# Tuning a minibinder against a Priestia immunoglobulin-like domain-containing protein

The starting design is a 79-residue minibinder that sets a strand, a helix and its N-terminal loop against an immunoglobulin-like domain-containing protein from Priestia.

Target, possibly a single domain of the protein: MNTDGGTITLSAVSKKYDKTQFGFFVIQNNSTHTLTIPYENTADHLKDGKWYEVMLNGLEFPDKNVTLKPGKSFKQDIATPNYKVGKYRFVQHFKDENGKEYVLAAPFEIVWPSLKNVLGQFD

Starting design: GKKLPPFALEIVYKKLKQYSDEEAEKIAKESIETAVEIIQEHNIEEPETFELKGFKFEIEKTKNENGETVYKVTIEPLN

All structures and binding outcomes here are computed, and none has been measured experimentally.

Binder L4 makes backbone hydrogen bonds with target G58 and E60, and binder L9 does the same with target T20. The binder's first helix lies across target K19, P81, N82 and a mostly nonpolar patch comprising W112, P113, L115 and V118. Each design below is built from, and compared with, the best so far: the incumbent.

## A28I

For A28I, the model expects binding to fall sharply. Binder A28, in the first helix, rests against target V118, but with isoleucine there the complex cannot be placed reliably. The branched side chain may fit poorly in this background.

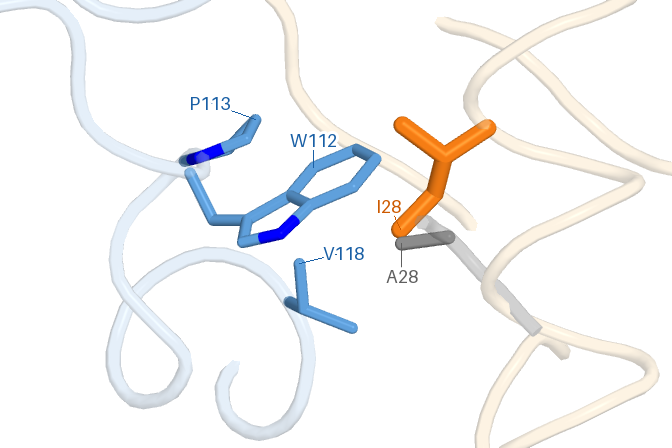
A28I, with the old side chain gray, the new one orange, and target W112, P113 and V118 blue. The close-ups each come from a single predicted structure, whose polar contacts are dashed; the discussion ignores those that don't recur across predictions.

## Q40K

The predicted grip of the Q40K design loosens greatly. The binder's helix residue Q40 hydrogen-bonds to target N82, while lysine yields no dependable binding mode. An amide can both donate and accept hydrogen bonds, so a charged donor is plausibly a poor replacement.

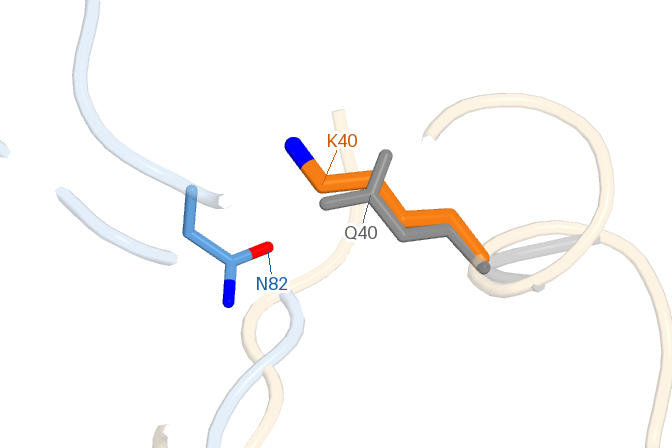
Q40K laid onto the earlier design's pose, beside target N82.

## V12K, Q18E and E68Q

Should V12K, Q18E and E68Q be made, recognition is predicted to improve, and this becomes the incumbent. Binder E68, on the fourth strand, lies against target F22 and near the similarly charged D77. Glutamine keeps the F22 contact and hydrogen-bonds to D77.

Binder K12 and E18 make no lasting contact, and binder D21 loses target L115. Relief of charge repulsion is the likeliest explanation, though E68Q is not tested alone.

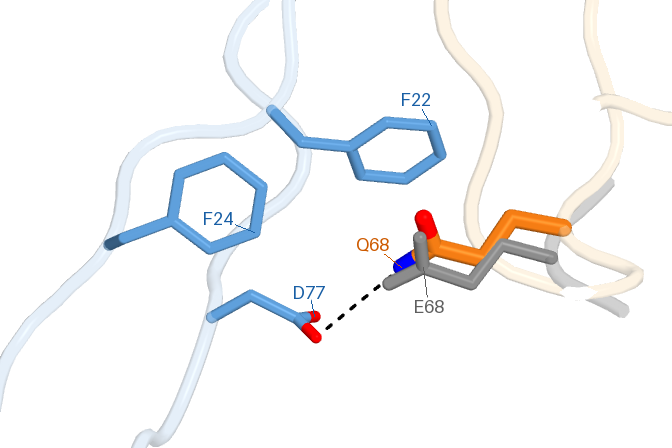
E68Q with target F22, F24 and D77.

## L9Y and Y13F

The L9Y, Y13F design is predicted to bind far more loosely than the incumbent. On the binder's first strand, L9 nestles against target T20 and P81, while Y13 meets target V118 and L119. The altered binder finds no convincing placement. Either a bulky ring at 9 or the missing hydroxyl at 13 could be responsible.

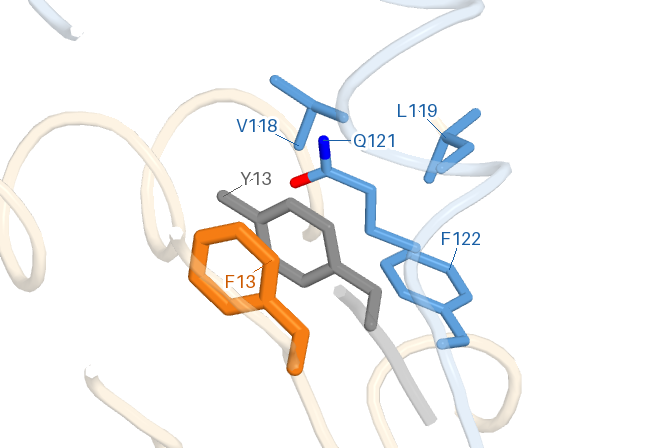
Y13F with target V118, L119, Q121 and F122.

## L4M, E33P and V36I

With L4M, E33P and V36I introduced, computed affinity drops steeply. Binder M4 makes backbone bonds to target E60 as well as G58. In the binder's helix, P33 retains target W112, and I36 reaches target K19 in addition to P81. Elsewhere, binder F7 loses target N82, while other contacts form. These shifts do not explain so large a drop.

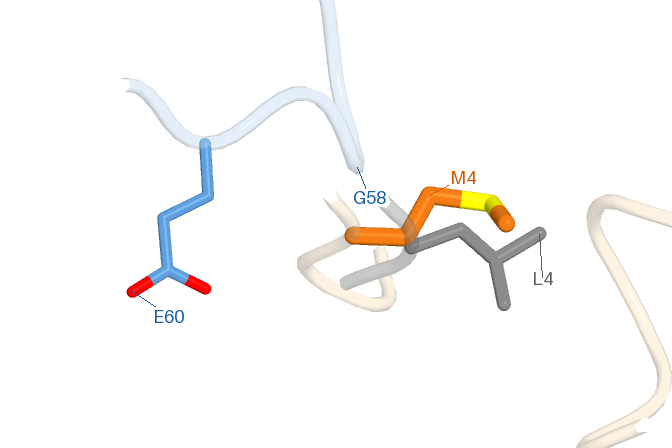
L4M with target G58 and E60.

## D21F, A28F and K29L

For D21F, A28F and K29L, the model expects binding to fall. Along the binder's helix, F21 sits more firmly against target L115, F28 spreads across target P113, L115 and V118, and L29 keeps target W112. More nonpolar contact does not pay here, and the contacts do not identify a culprit.

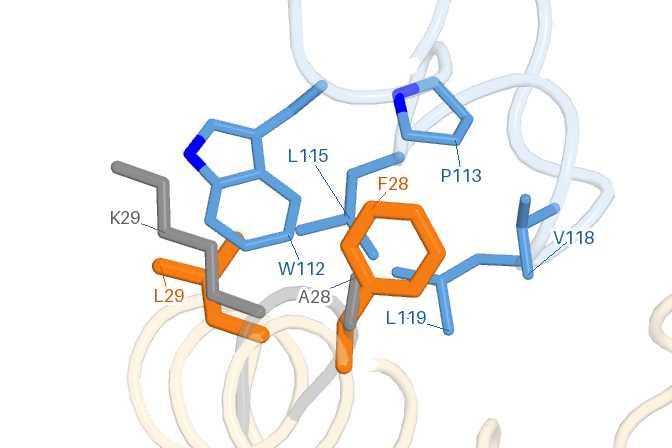
A28F and K29L with target W112, P113, L115 and V118.

## F7Y and L9T

The modelled grip of the F7Y, L9T design is much looser. Binder loop residue Y7 keeps target P81 and N82, adding contact with L59 and a hydrogen bond to N82. Binder T9 preserves the backbone bond to target T20 but loses leucine's packing against T20 and P81. That loss may outweigh the gains, although the substitutions are not separated.

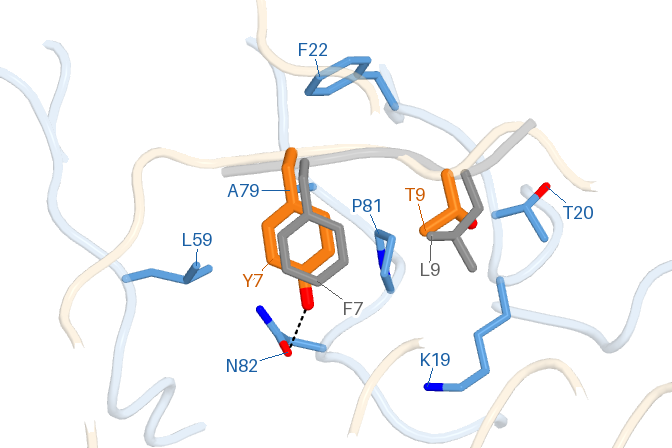
F7Y and L9T with target T20, L59, P81 and N82.

## K15L

Should K15L be made, predicted recognition stays about the same, so it is not kept. This binder loop position only grazes target F122 with either side chain, which probably leaves leucine little to gain.

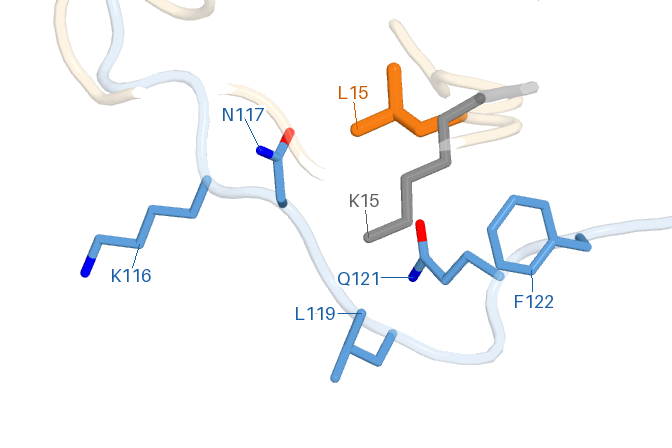
K15L with target L119, Q121 and F122.

## L4I and E30K

The L4I, E30K design is predicted to bind more tightly and takes over as incumbent. Binder I4 keeps the backbone bond to target G58 and adds one to E60, while binder helix position 30 has no persistent contact before or after. Isoleucine may settle the loop, but M4 forms the same bonds in a much poorer design, and the charge reversal at 30 could also matter.

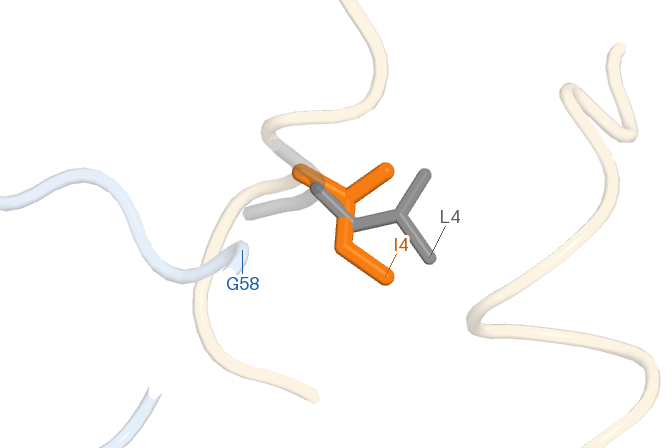
L4I with target G58.

## L9K, Y13W and V70I

With L9K, Y13W and V70I introduced, predicted affinity falls heavily. Binder L9 normally covers target T20 and P81, binder Y13 meets target V118, and binder V70, on the fourth strand, just brushes target F22. No trustworthy complex emerges afterward. A charge beside nonpolar P81 is a reasonable suspect, as is tryptophan's bulk.

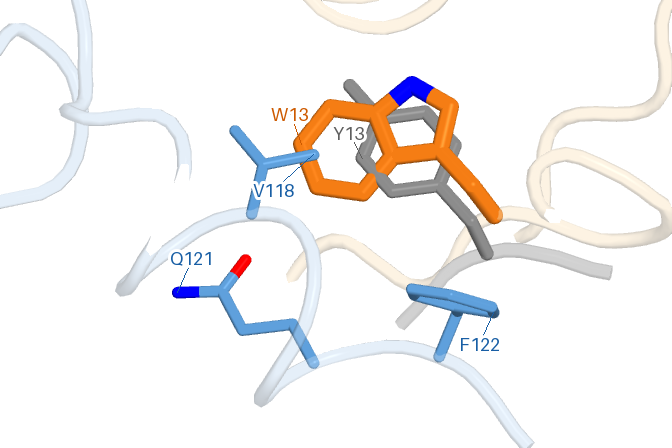
Y13W with target V118, Q121 and F122.

## A28I on the current incumbent

For A28I, the model now expects binding to rise, and the substitution is carried forward. Alanine reaches target V118, whereas isoleucine engages both L115 and V118, plausibly filling the nonpolar patch better. The gain comes despite binder I4 losing its bond to target E60 and binder F7 losing target N82.

The same substitution is strongly disfavored in the starting design. Its effect depends on the intervening substitutions, though the contacts do not show how.

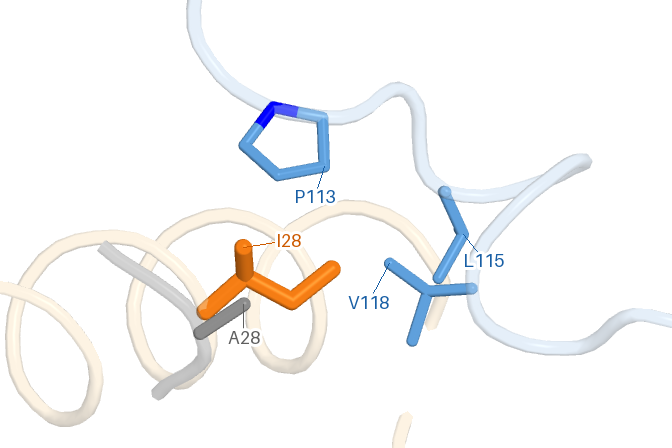
A28I with target P113, L115 and V118.

## E33P

The predicted grip of the E33P design is essentially unchanged, and the incumbent stays. Proline, like glutamate, lies against target W112. Binder I32 loses W112, while the binder's N-terminal loop gains contact with target G58, E60 and F61. Proline often disrupts helices, but its tolerance here hints that L4M or V36I drives the earlier drop, albeit in a different background.

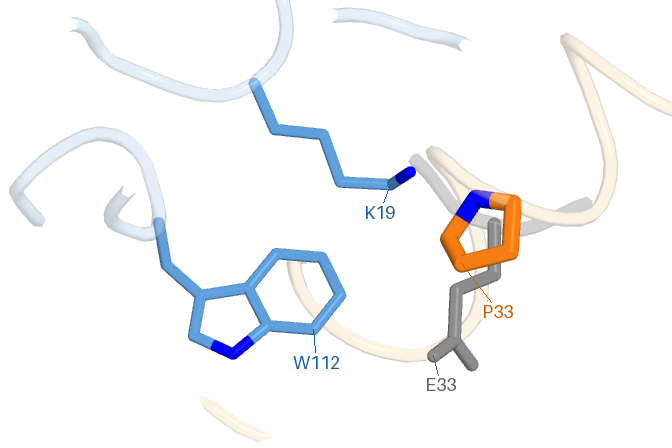
E33P with target K19 and W112.

## I32D

Should I32D be made, recognition is expected to deteriorate severely. The binder's helix residue I32 sits among target K19, W112 and P113, and aspartate leaves the binding mode unresolved. Despite the nearby lysine, losing hydrophobic packing and burying a short, charged group probably costs too much.

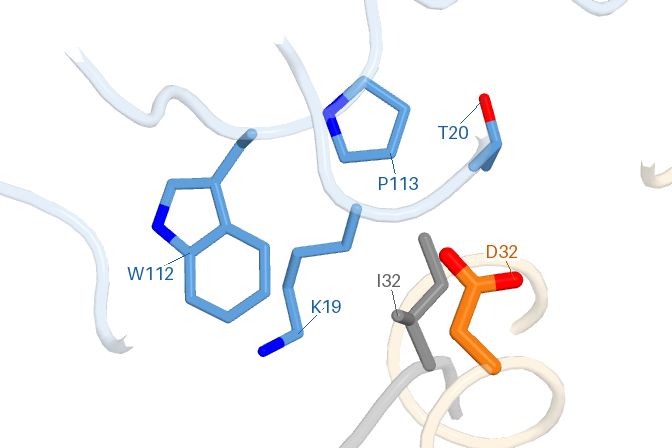
I32D with target K19, T20, W112 and P113.

## D21F and I28M

The D21F, I28M design is predicted to be roughly on par with the incumbent and is not adopted. Binder F21 meets target L115, as aspartate does. Binder M28 keeps target L115 and V118 and extends to P113. The patch seems to accept a flexible nonpolar chain, although the substitutions could offset each other.

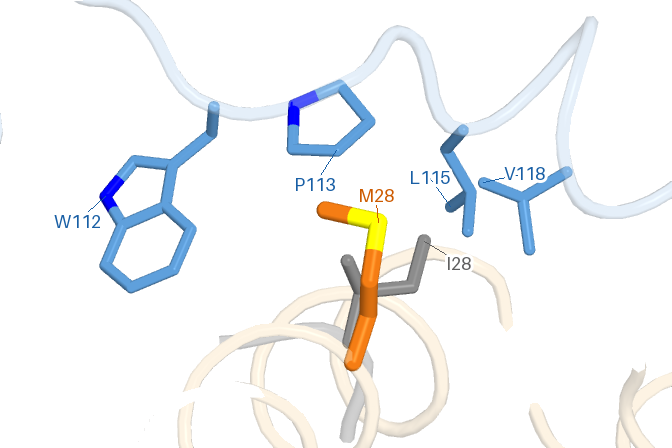
I28M with target W112, P113, L115 and V118.

## K2R, K3R and N64L

With K2R, K3R and N64L introduced, computed affinity falls. Binder K3 forms a salt bridge with target E60, whereas R3 only skims G58 and E60. Binder position 2 remains marginal, and position 64, on the third strand, loses its faint contact with target F22. The missing salt bridge is the most plausible cause: conserving charge need not conserve geometry.

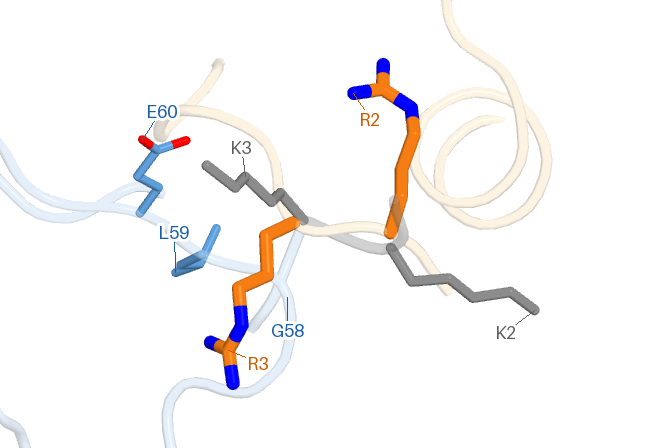
K3R and K2R with target G58, L59 and E60.

## I28V

For I28V, the model expects binding to hold about level, so isoleucine stays. The shorter valine keeps target V118 but gives up L115, suggesting that reaching L115 from this binder position is dispensable.

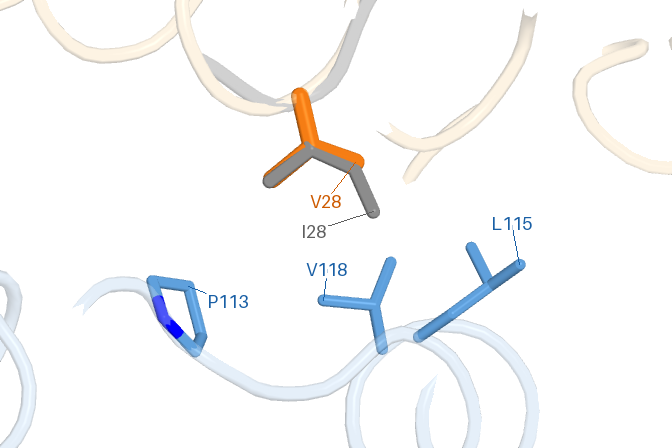
I28V with target P113, L115 and V118.

## L9Q, A24L and I28Y

The predicted grip of the L9Q, A24L, I28Y design weakens drastically. In the incumbent, L9 contacts target T20 and P81, A24 faces target L115, and I28 spans target L115 and V118. The new design cannot be positioned with any certainty. Polarity at 9, crowding along the helix, or both may be to blame.

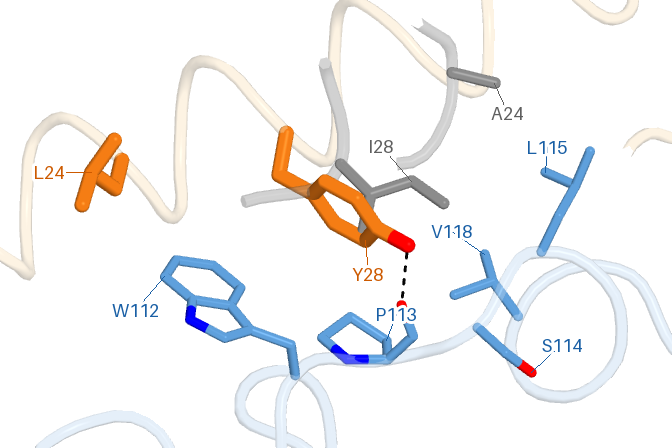
I28Y and A24L with target W112, P113, L115 and V118.

## The final design and what the target wants

The best design carries L4I, V12K, Q18E, A28I, E30K and E68Q, and is predicted to bind far better than the start, with a confidently modelled interface.

Final sequence: GKKIPPFALEIKYKKLKEYSDEEAEKIIKKSIETAVEIIQEHNIEEPETFELKGFKFEIEKTKNENGQTVYKVTIEPLN

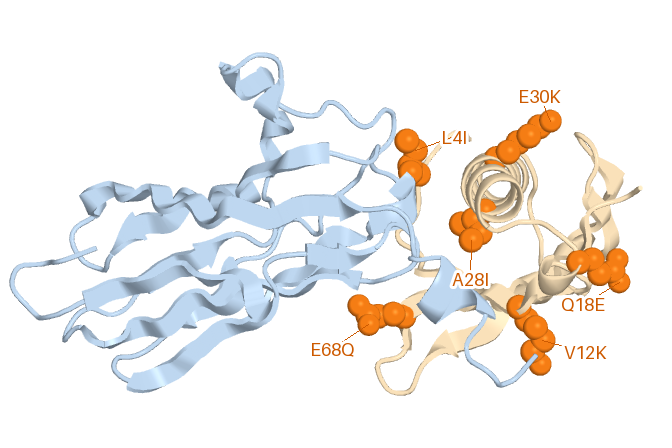
The final complex, with the target pale blue, the binder pale orange and side chains that differ from the start as orange spheres.

The predictions favor moderately sized aliphatic side chains at the heart of the interface: binder L9 against target T20 and P81, and binder I32 against target K19, W112 and P113. Binder position 28, facing target V118, benefits from isoleucine only in the later background, where valine, or methionine alongside D21F, does about as well.

Around that core, they favor amides at binder 40 and 68 for target N82 and D77, lysine at binder 3 for target E60, and backbone pairing with target G58 and T20.

They argue against charge at binder 32, lysine at 40 and probably an acid beside target D77. Replacing binder L9 or putting an aromatic ring at 28 also looks best avoided, although those changes are only tested alongside others.